Q: The target is a LAGLIDADG endonuclease from Bacillaceae, or possibly one domain of it: MITIERVSKVLNHFNIAFTENAVIGLLATWILEKSPRIENGYYSRNTKYGYSVNVDSLMNFLLNRGFTEKEIKEIISA

The starting binder is an antibody Fv: VH: QVQLVQSGAEVKKPGSSVKVSCEASGVTSNGNVTSWVRQAPGQGLEWMGGILQMFRFANYAQKFQGRVTITADGLTSTVYMELSRLRSEDTAVYFCARPKGGDQYILFIFDIWGQGTMVTVSA VL: DIQMTQSPSSLSASVGDRVTITCRASQSVYIDLNWYQQKPGKAPSLLIFSASDLASGVPSRFSGSGSGTDFTLTISSLQPEDFATYYCQQDYESPATFGQGTKVEIK

Predicted starting complex, target first:
Amino acid sequence: MITIERVSKVLNHFNIAFTENAVIGLLATWILEKSPRIENGYYSRNTKYGYSVNVDSLMNFLLNRGFTEKEIKEIISA
Amino acid sequence: QVQLVQSGAEVKKPGSSVKVSCEASGVTSNGNVTSWVRQAPGQGLEWMGGILQMFRFANYAQKFQGRVTITADGLTSTVYMELSRLRSEDTAVYFCARPKGGDQYILFIFDIWGQGTMVTVSA
Amino acid sequence: DIQMTQSPSSLSASVGDRVTITCRASQSVYIDLNWYQQKPGKAPSLLIFSASDLASGVPSRFSGSGSGTDFTLTISSLQPEDFATYYCQQDYESPATFGQGTKVEIK
């Protein structure tokens, strides 16, 4: 899993999107997928970030835009 | 207040296509997302897909993949949904909907709805 | 896809009655469950999000509870304006799916 903040930086590196609001929009369209919850804690949708991002969905999104798996993994793991 | 205004009702023949418009009025936040949801007569609601308007990134429910196209005018606040190869089962009211804007996003919560567009598919 | 099943499909109740509608998901959706009200000829309107959070402007007689697979919408004292069809909707995974609806009729 990967944070919304970190995803925005990854997408900025690839010149795709520059804001956390854009990442939230990608989640709201299911272009990116939420990570499954691992903890049993309650959270409110009034908190700024209720979810993390599924890393495989981010990988697939970037692969579909023509980037290589090696360059994507290097940026994601940095 | 943000309002979504949709194009008028349509009657279509099987095999044709329909394109429904959804225009936002009022000020909206960044990251405008618009979803399309349909409701067949006497039936429940069905999500078809959505678009992140600024970047024109669209996604579709698998059931509609290949038949639905959602687009946005880059200069206006108008979103379009086009459904092709229409069948009688596509007879429904088609709604556009979006989450309320502001400093928080609530994913897939449809707070703002258009008035609906009736599409009737008959021979 | 996650299937959402509502119970009952319809009910009749009197003004002032406590009304309970249930929604069951085919797999856990955690708290990612929303409730909508739809009146005839109108678009749906949001009542409850995140299982229990009341949407802005919604009267306090509406409440939601539950997590995982079993969810409940409660109207503590039914009013004449509450006759409508109510839908649950999960937003845990794509595609978003809705229950089949519960029609509430006022006697």

Where do they meet?

A: The heavy chain covers a helical patch around target Gly25, Leu26, Ala28 and Thr29. Both chains surround target Trp30, and the light chain reaches the loop carrying Lys34 and Arg37. Numbering runs sequentially along each chain. All structures and binding outcomes here are computational estimates, and none has been measured.

Q: Heavy Asn59, in CDR-H2, hydrogen-bonds to the backbone of target Thr29 and Trp30. Tell me what N59Y does to affinity.

A: It lowers predicted affinity sharply. The variant cannot be placed reliably on the target. A long aromatic side chain probably cannot reproduce the short amide's hydrogen bonds.

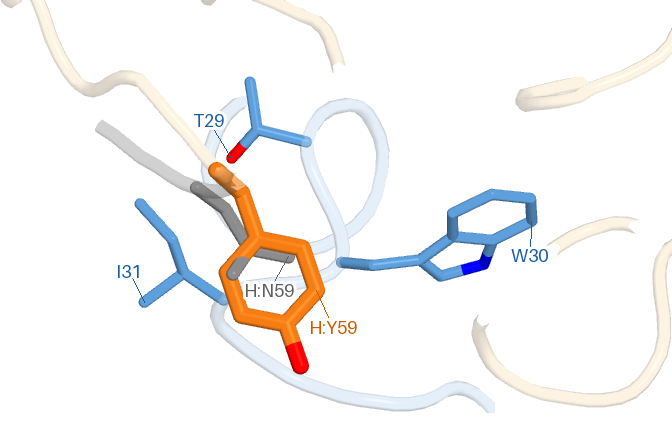
Heavy N59Y is shown with the old side chain gray, the new one orange, and target Thr29, Trp30 and Ile31 blue. The close-ups each come from a single predicted structure, whose polar contacts are dashed; only those that persist from model to model count as bonds in the text.

Q: Take heavy N59D/I106T with light F49Y/S52D, where only Asn59 starts with a steady target contact. Is that an improvement or a regression?

A: A large predicted regression, again without a dependable pose. Aspartate lacks the amide's hydrogen-bond donor, which may explain it, though this step doesn't isolate that mutation.

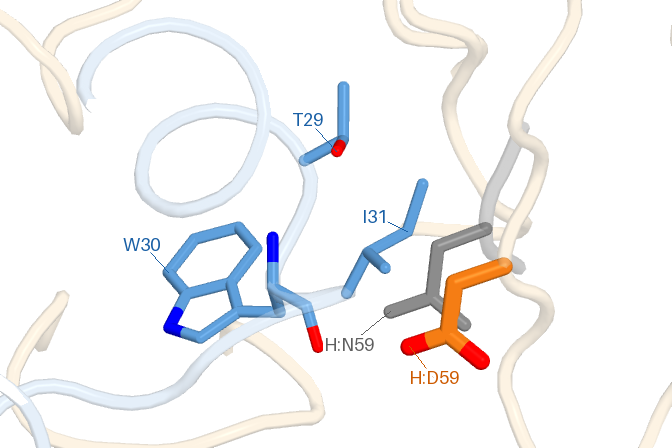
Heavy N59D is shown beside target Thr29, Trp30 and Ile31.

Q: Heavy Phe55, in CDR-H2, rests against target Ala17 and Ala22. What consequence does F55L have?

A: Predicted binding becomes stronger, and this variant becomes the incumbent. Leucine only grazes target Ile16 and Ala17, so the contacts don't explain the gain.

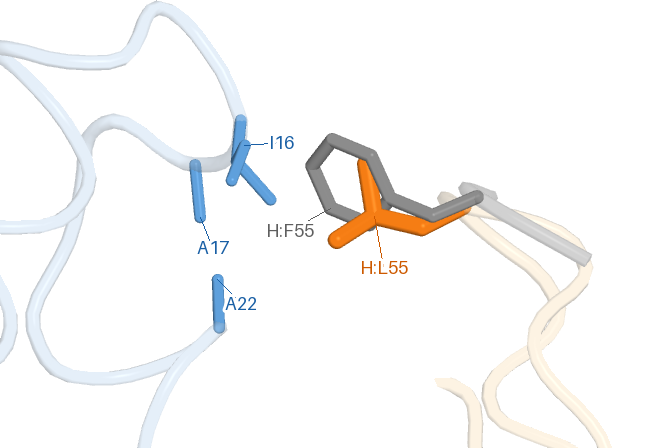
Heavy F55L is shown with target Ile16, Ala17 and Ala22.

Q: Heavy Val33, in CDR-H1, sits on target Gly25, Ala28 and Thr29. Give me a call on V33I: keep, cut, or indifferent?

A: Cut; modelled binding worsens. Isoleucine retains Gly25 and Ala28 but loses Thr29, although heavy Asn59 gains packing against target Trp30. The extra carbon may fit poorly so close to the helix.

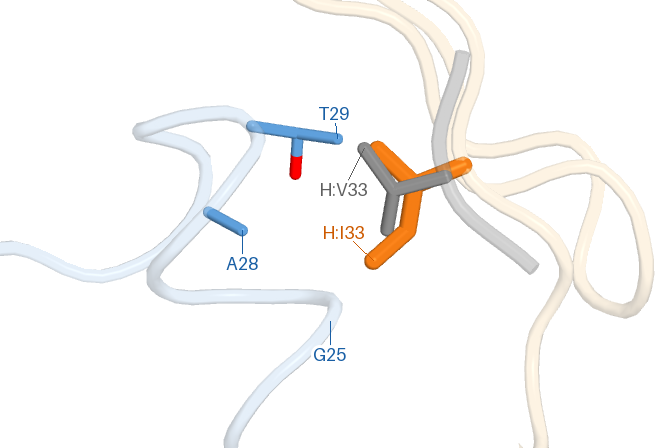
Heavy V33I is shown against target Gly25, Ala28 and Thr29.

Q: Light Ser94, in CDR-L3, lies against target Trp30. If I introduce S94G, does binding go down?

A: No, it is predicted to rise greatly, and the mutation is carried forward. Gly94 makes a backbone hydrogen bond to target Glu33. Light Tyr92 gains contact with target Lys34, while heavy Phe57 loses target Ile31. Removing the side chain plausibly lets the loop bend or approach closely enough to form the new bond.

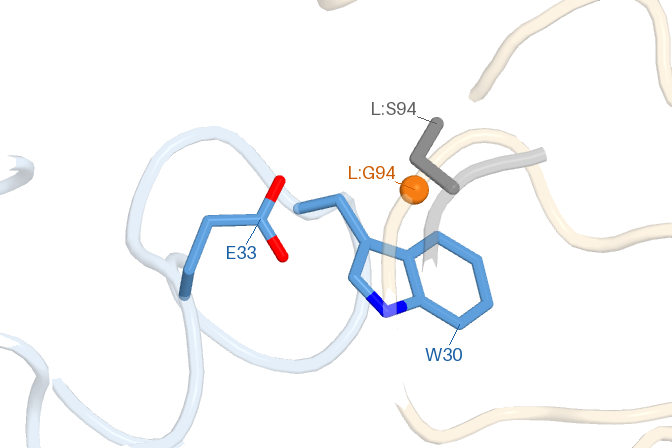
Light S94G is shown with target Trp30 and Glu33.

Q: Next is heavy G50S/F57M with light I31D/Y92N. In the incumbent, heavy Gly50 skims target Thr29, and heavy Phe57 contacts target Ile16, Leu26, Phe61 and Arg65. Light Ile31 meets target Gly41 and Tyr43, and light Tyr92 meets target Lys34 and Pro36. What does the set do to affinity?

A: It raises predicted affinity, so all four join the incumbent. Ser50 settles against Thr29, Met57 keeps only Phe61, and Asn92 makes just glancing contacts. Asp31 forms a salt bridge with target Arg37, while neighbouring light Tyr30 gains a hydrogen bond to that arginine's backbone and packing against target Ile38. A better charge match with this basic loop may contribute, but no single mutation can take the credit.

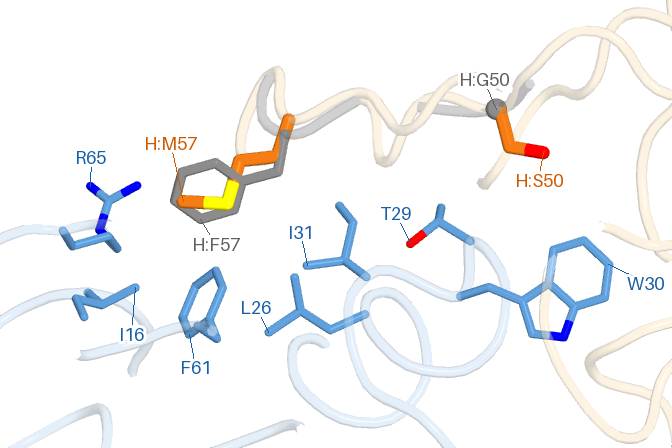
Heavy G50S/F57M is shown with target residues including Ile16, Leu26, Thr29, Phe61 and Arg65.

Q: Heavy Gln104, in CDR-H3, leans on target Tyr49. Is Q104E an improvement or a regression over the incumbent?

A: Neither; it is predicted to perform on par, so the incumbent stays. Glutamate has no steady target contact, and light Tyr30 loses target Ile38. The Tyr49 contact seems to matter little.

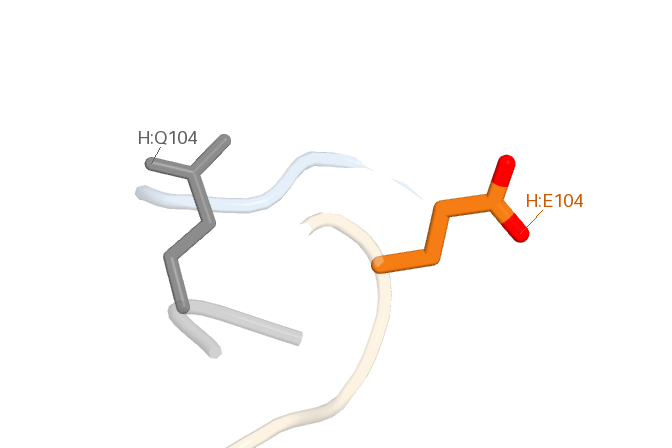
Heavy Q104E is shown with the old binder laid onto the new pose and no target residue close enough to draw.

Q: Light Ala96, in CDR-L3, touches target Trp30. What consequence does A96F have for binding?

A: Essentially none in the prediction, and alanine stays. The ring reaches target Ala28 as well as Trp30, and packing grows elsewhere. However, the backbone hydrogen bonds from light Asp91 to target Trp30 and from light Gly94 to target Glu33 disappear. The gains and losses may cancel.

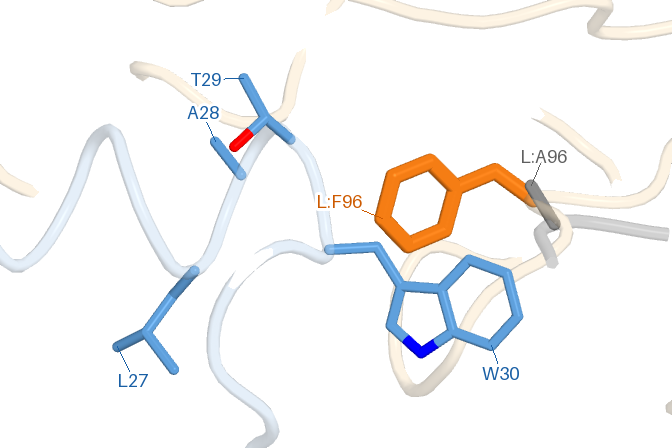
Light A96F is shown with target Leu27, Ala28, Thr29 and Trp30.

Q: Light Gly94 has that backbone bond to target Glu33. Is G94M a keep, a cut, or indifferent?

A: Cut; computed binding worsens. Methionine lies against target Trp30, as serine did, and the Glu33 bond is gone. Light Tyr30 also loses its hold on target Arg37 and Ile38. Both comparisons suggest that glycine's backbone geometry is worth more here than side-chain packing.

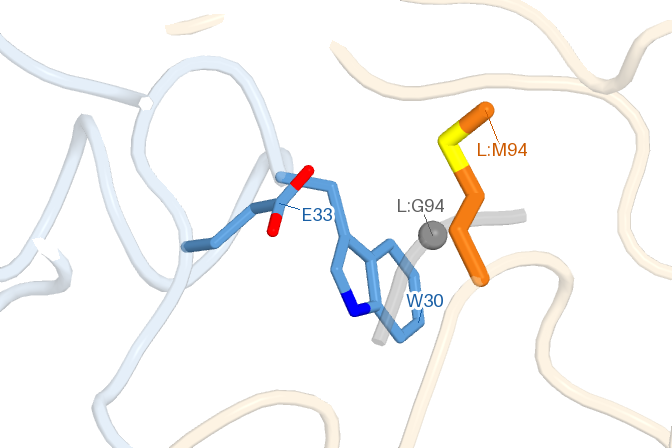
Light G94M is shown beside target Trp30 and Glu33.

Q: Consider heavy V33Y with light S28N/V29S/D32Q. Val33 sits on target Gly25, Ala28 and Thr29. In CDR-L1, Ser28 and Val29 brush target Glu39 and Arg37 respectively, and Asp32 forms salt bridges with target Lys34 and Arg37. Does binding go down?

A: Yes, predicted binding drops. Tyr33 keeps valine's partners, while Asn28 and Ser29 have no steady contacts. Gln32 hydrogen-bonds to Lys34 and touches target Tyr43, but its salt bridges are gone, as is the one from light Asp31. Lost charge pairing is a plausible cause, though tyrosine's bulk could also contribute.

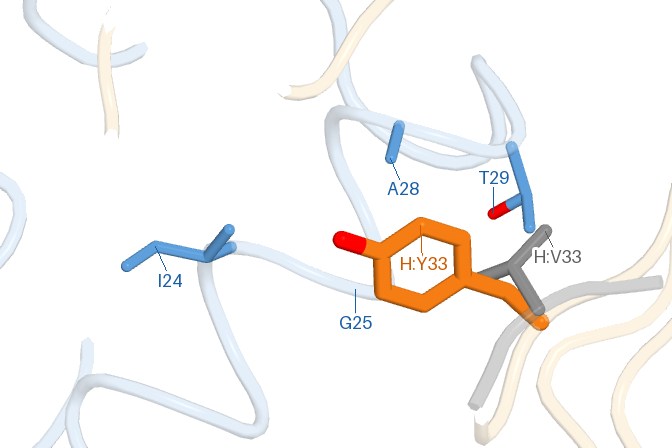
Heavy V33Y is shown with target Ile24, Gly25, Ala28 and Thr29.

Q: Now take heavy S50G/L107S with light N92D/A96I. Heavy Ser50 contacts target Thr29, and heavy Leu107 contacts target Ile24. Light Asn92 skims target Trp30, Glu33, Lys34 and Arg37, and light Ala96 meets Trp30. Tell me what happens to affinity.

A: It falls steeply in the prediction. Asp92 gains a salt bridge to Arg37 and a hydrogen bond to target Tyr43, and Ile96 still meets Trp30. But Gly50 and Ser107 scarcely reach the target, heavy Phe108 loses target Tyr51, and light Tyr30 loses its Arg37 backbone bond and Ile38 contact. The added charge pair apparently cannot offset these combined losses.

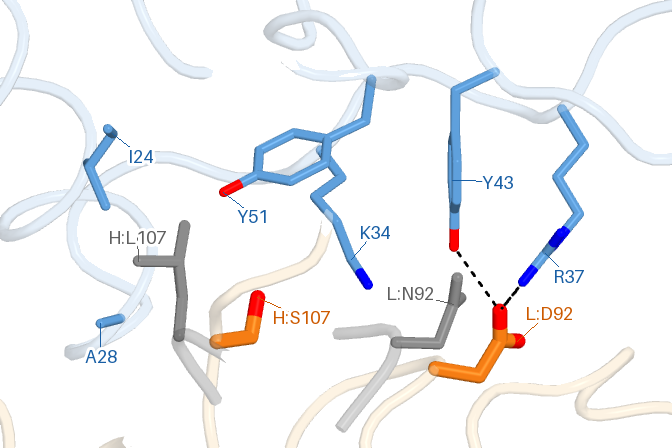
Light N92D and heavy L107S are shown with target residues including Ile24, Ala28, Arg37 and Tyr43.

Q: What about heavy V33G/I51H/Q104T with light Y30D? Val33 sits on the target helix, Ile51 grazes target Thr29, and Gln104 meets target Tyr49. Tyr30 lies along target Pro36, Arg37 and Ile38, bonding to the Arg37 backbone. Improvement or regression?

A: Neither; modelled binding is on par, and the incumbent stands. Asp30 keeps tyrosine's contacts and adds a salt bridge to Arg37 and a bond to the Ile38 backbone. The three new heavy residues make only faint contact, while heavy Met54 and Leu55 gain packing. Gains there and at the loop may balance the loss of valine.

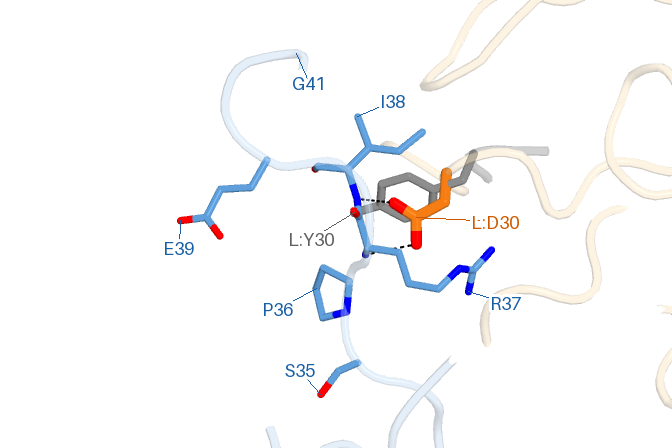
Light Y30D is shown along the target loop containing Pro36, Arg37 and Ile38.

Q: Another step combines heavy V33N/F108L with light D31N/D32T. Val33 has its helix contacts, and Phe108, in CDR-H3, touches target Leu27, Ala28, Lys34 and Tyr51. Both aspartates pair with target Arg37, and Asp32 also with Lys34. What is the consequence?

A: Predicted binding becomes much weaker, and the pose shifts. Asn33 keeps only target Thr29, and Leu108 only Ala28. Asn31 rests on target Tyr43, and Thr32 just reaches Tyr51. Removing aromatic packing and salt bridges together probably loosens both chains' grip, but their shares cannot be separated.

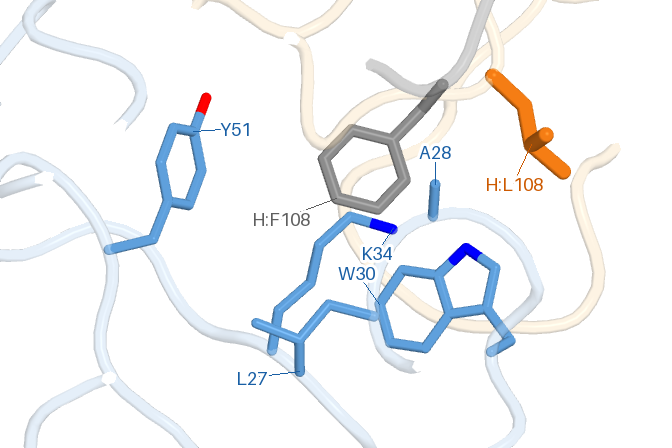
Heavy F108L is shown with target Leu27, Ala28, Trp30, Lys34 and Tyr51.

Q: Light Glu93, in CDR-L3, only brushes target Trp30 and Glu33. Give me a call on E93Q.

A: Indifferent; predicted binding is flat, and glutamate stays. Glutamine makes the same faint contacts, suggesting that this charge matters little.

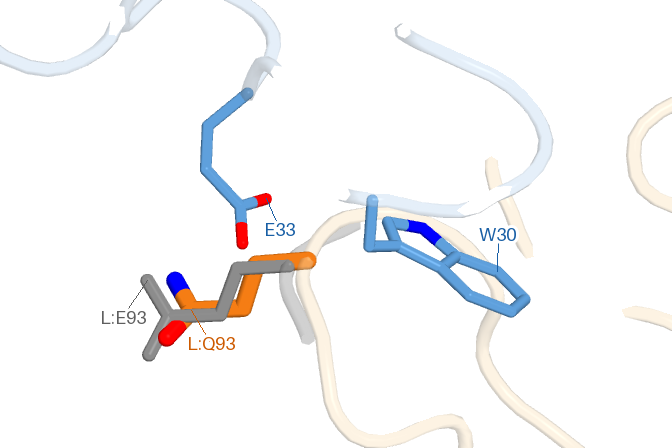
Light E93Q is shown near target Trp30 and Glu33.

Q: Heavy Leu107, in CDR-H3, rests on target Ile24. If I introduce L107W, does binding go down?

A: No, it is expected to hold steady, and leucine stays. Tryptophan spreads across target Asn21, Ile24 and Gly25, while light Tyr30 loses target Ile38. There seems to be room for a larger hydrophobic group, with no net reward.

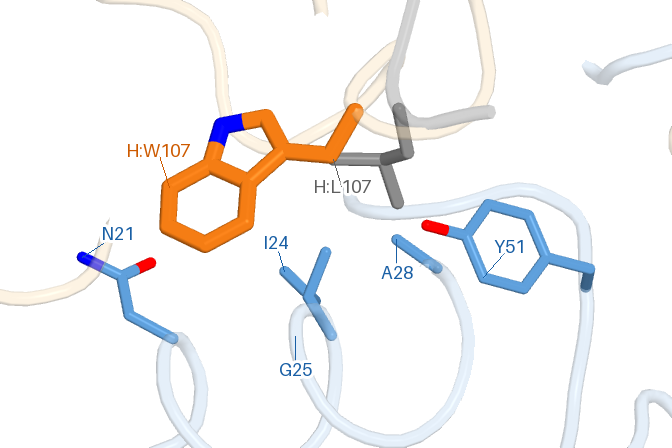
Heavy L107W is shown with target residues including Asn21, Ile24 and Gly25.

Q: Which design comes out best overall?

A: The one carrying heavy G50S/F55L/F57M and light I31D/Y92N/S94G, which has a confidently modelled interface and is predicted to bind far better than the start: VH: QVQLVQSGAEVKKPGSSVKVSCEASGVTSNGNVTSWVRQAPGQGLEWMGSILQMLRMANYAQKFQGRVTITADGLTSTVYMELSRLRSEDTAVYFCARPKGGDQYILFIFDIWGQGTMVTVSA VL: DIQMTQSPSSLSASVGDRVTITCRASQSVYDDLNWYQQKPGKAPSLLIFSASDLASGVPSRFSGSGSGTDFTLTISSLQPEDFATYYCQQDNEGPATFGQGTKVEIK

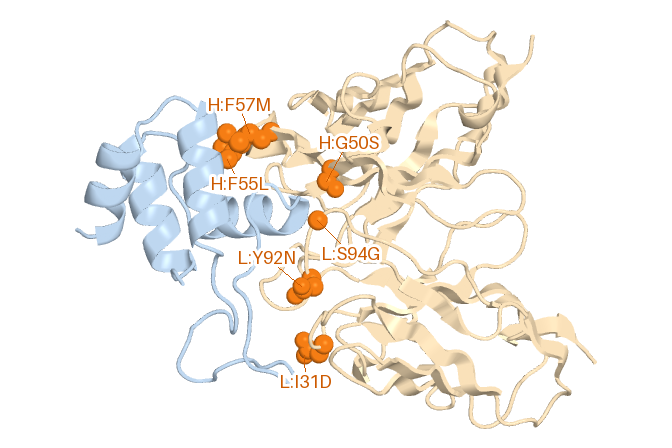
The whole final complex is shown with the target pale blue, the binder pale orange, and side chains that differ from the start as orange spheres.

Q: So what does this target want from a binder?

A: At the target helix and Trp30, the predictions favor hydrophobic cover, supplied by heavy Val33, Trp47, Leu52, Leu107, Phe108 and Phe110. Single mutations support an amide at heavy 59 for backbone hydrogen bonds, glycine at light 94, and leucine over phenylalanine at heavy 55. Opposite target Lys34 and Arg37, the favored design places aspartates at light 31, 32 and 91, though the evidence for the first two comes from combined steps and the third is never varied.

The predictions argue against replacing heavy Asn59, enlarging heavy Val33 or adding a side chain at light 94. They also disfavor combinations that shrink heavy Leu107 or Phe108 or neutralize light Asp32. Extra bulk at light 96 or heavy 107 adds contacts without improving predicted binding.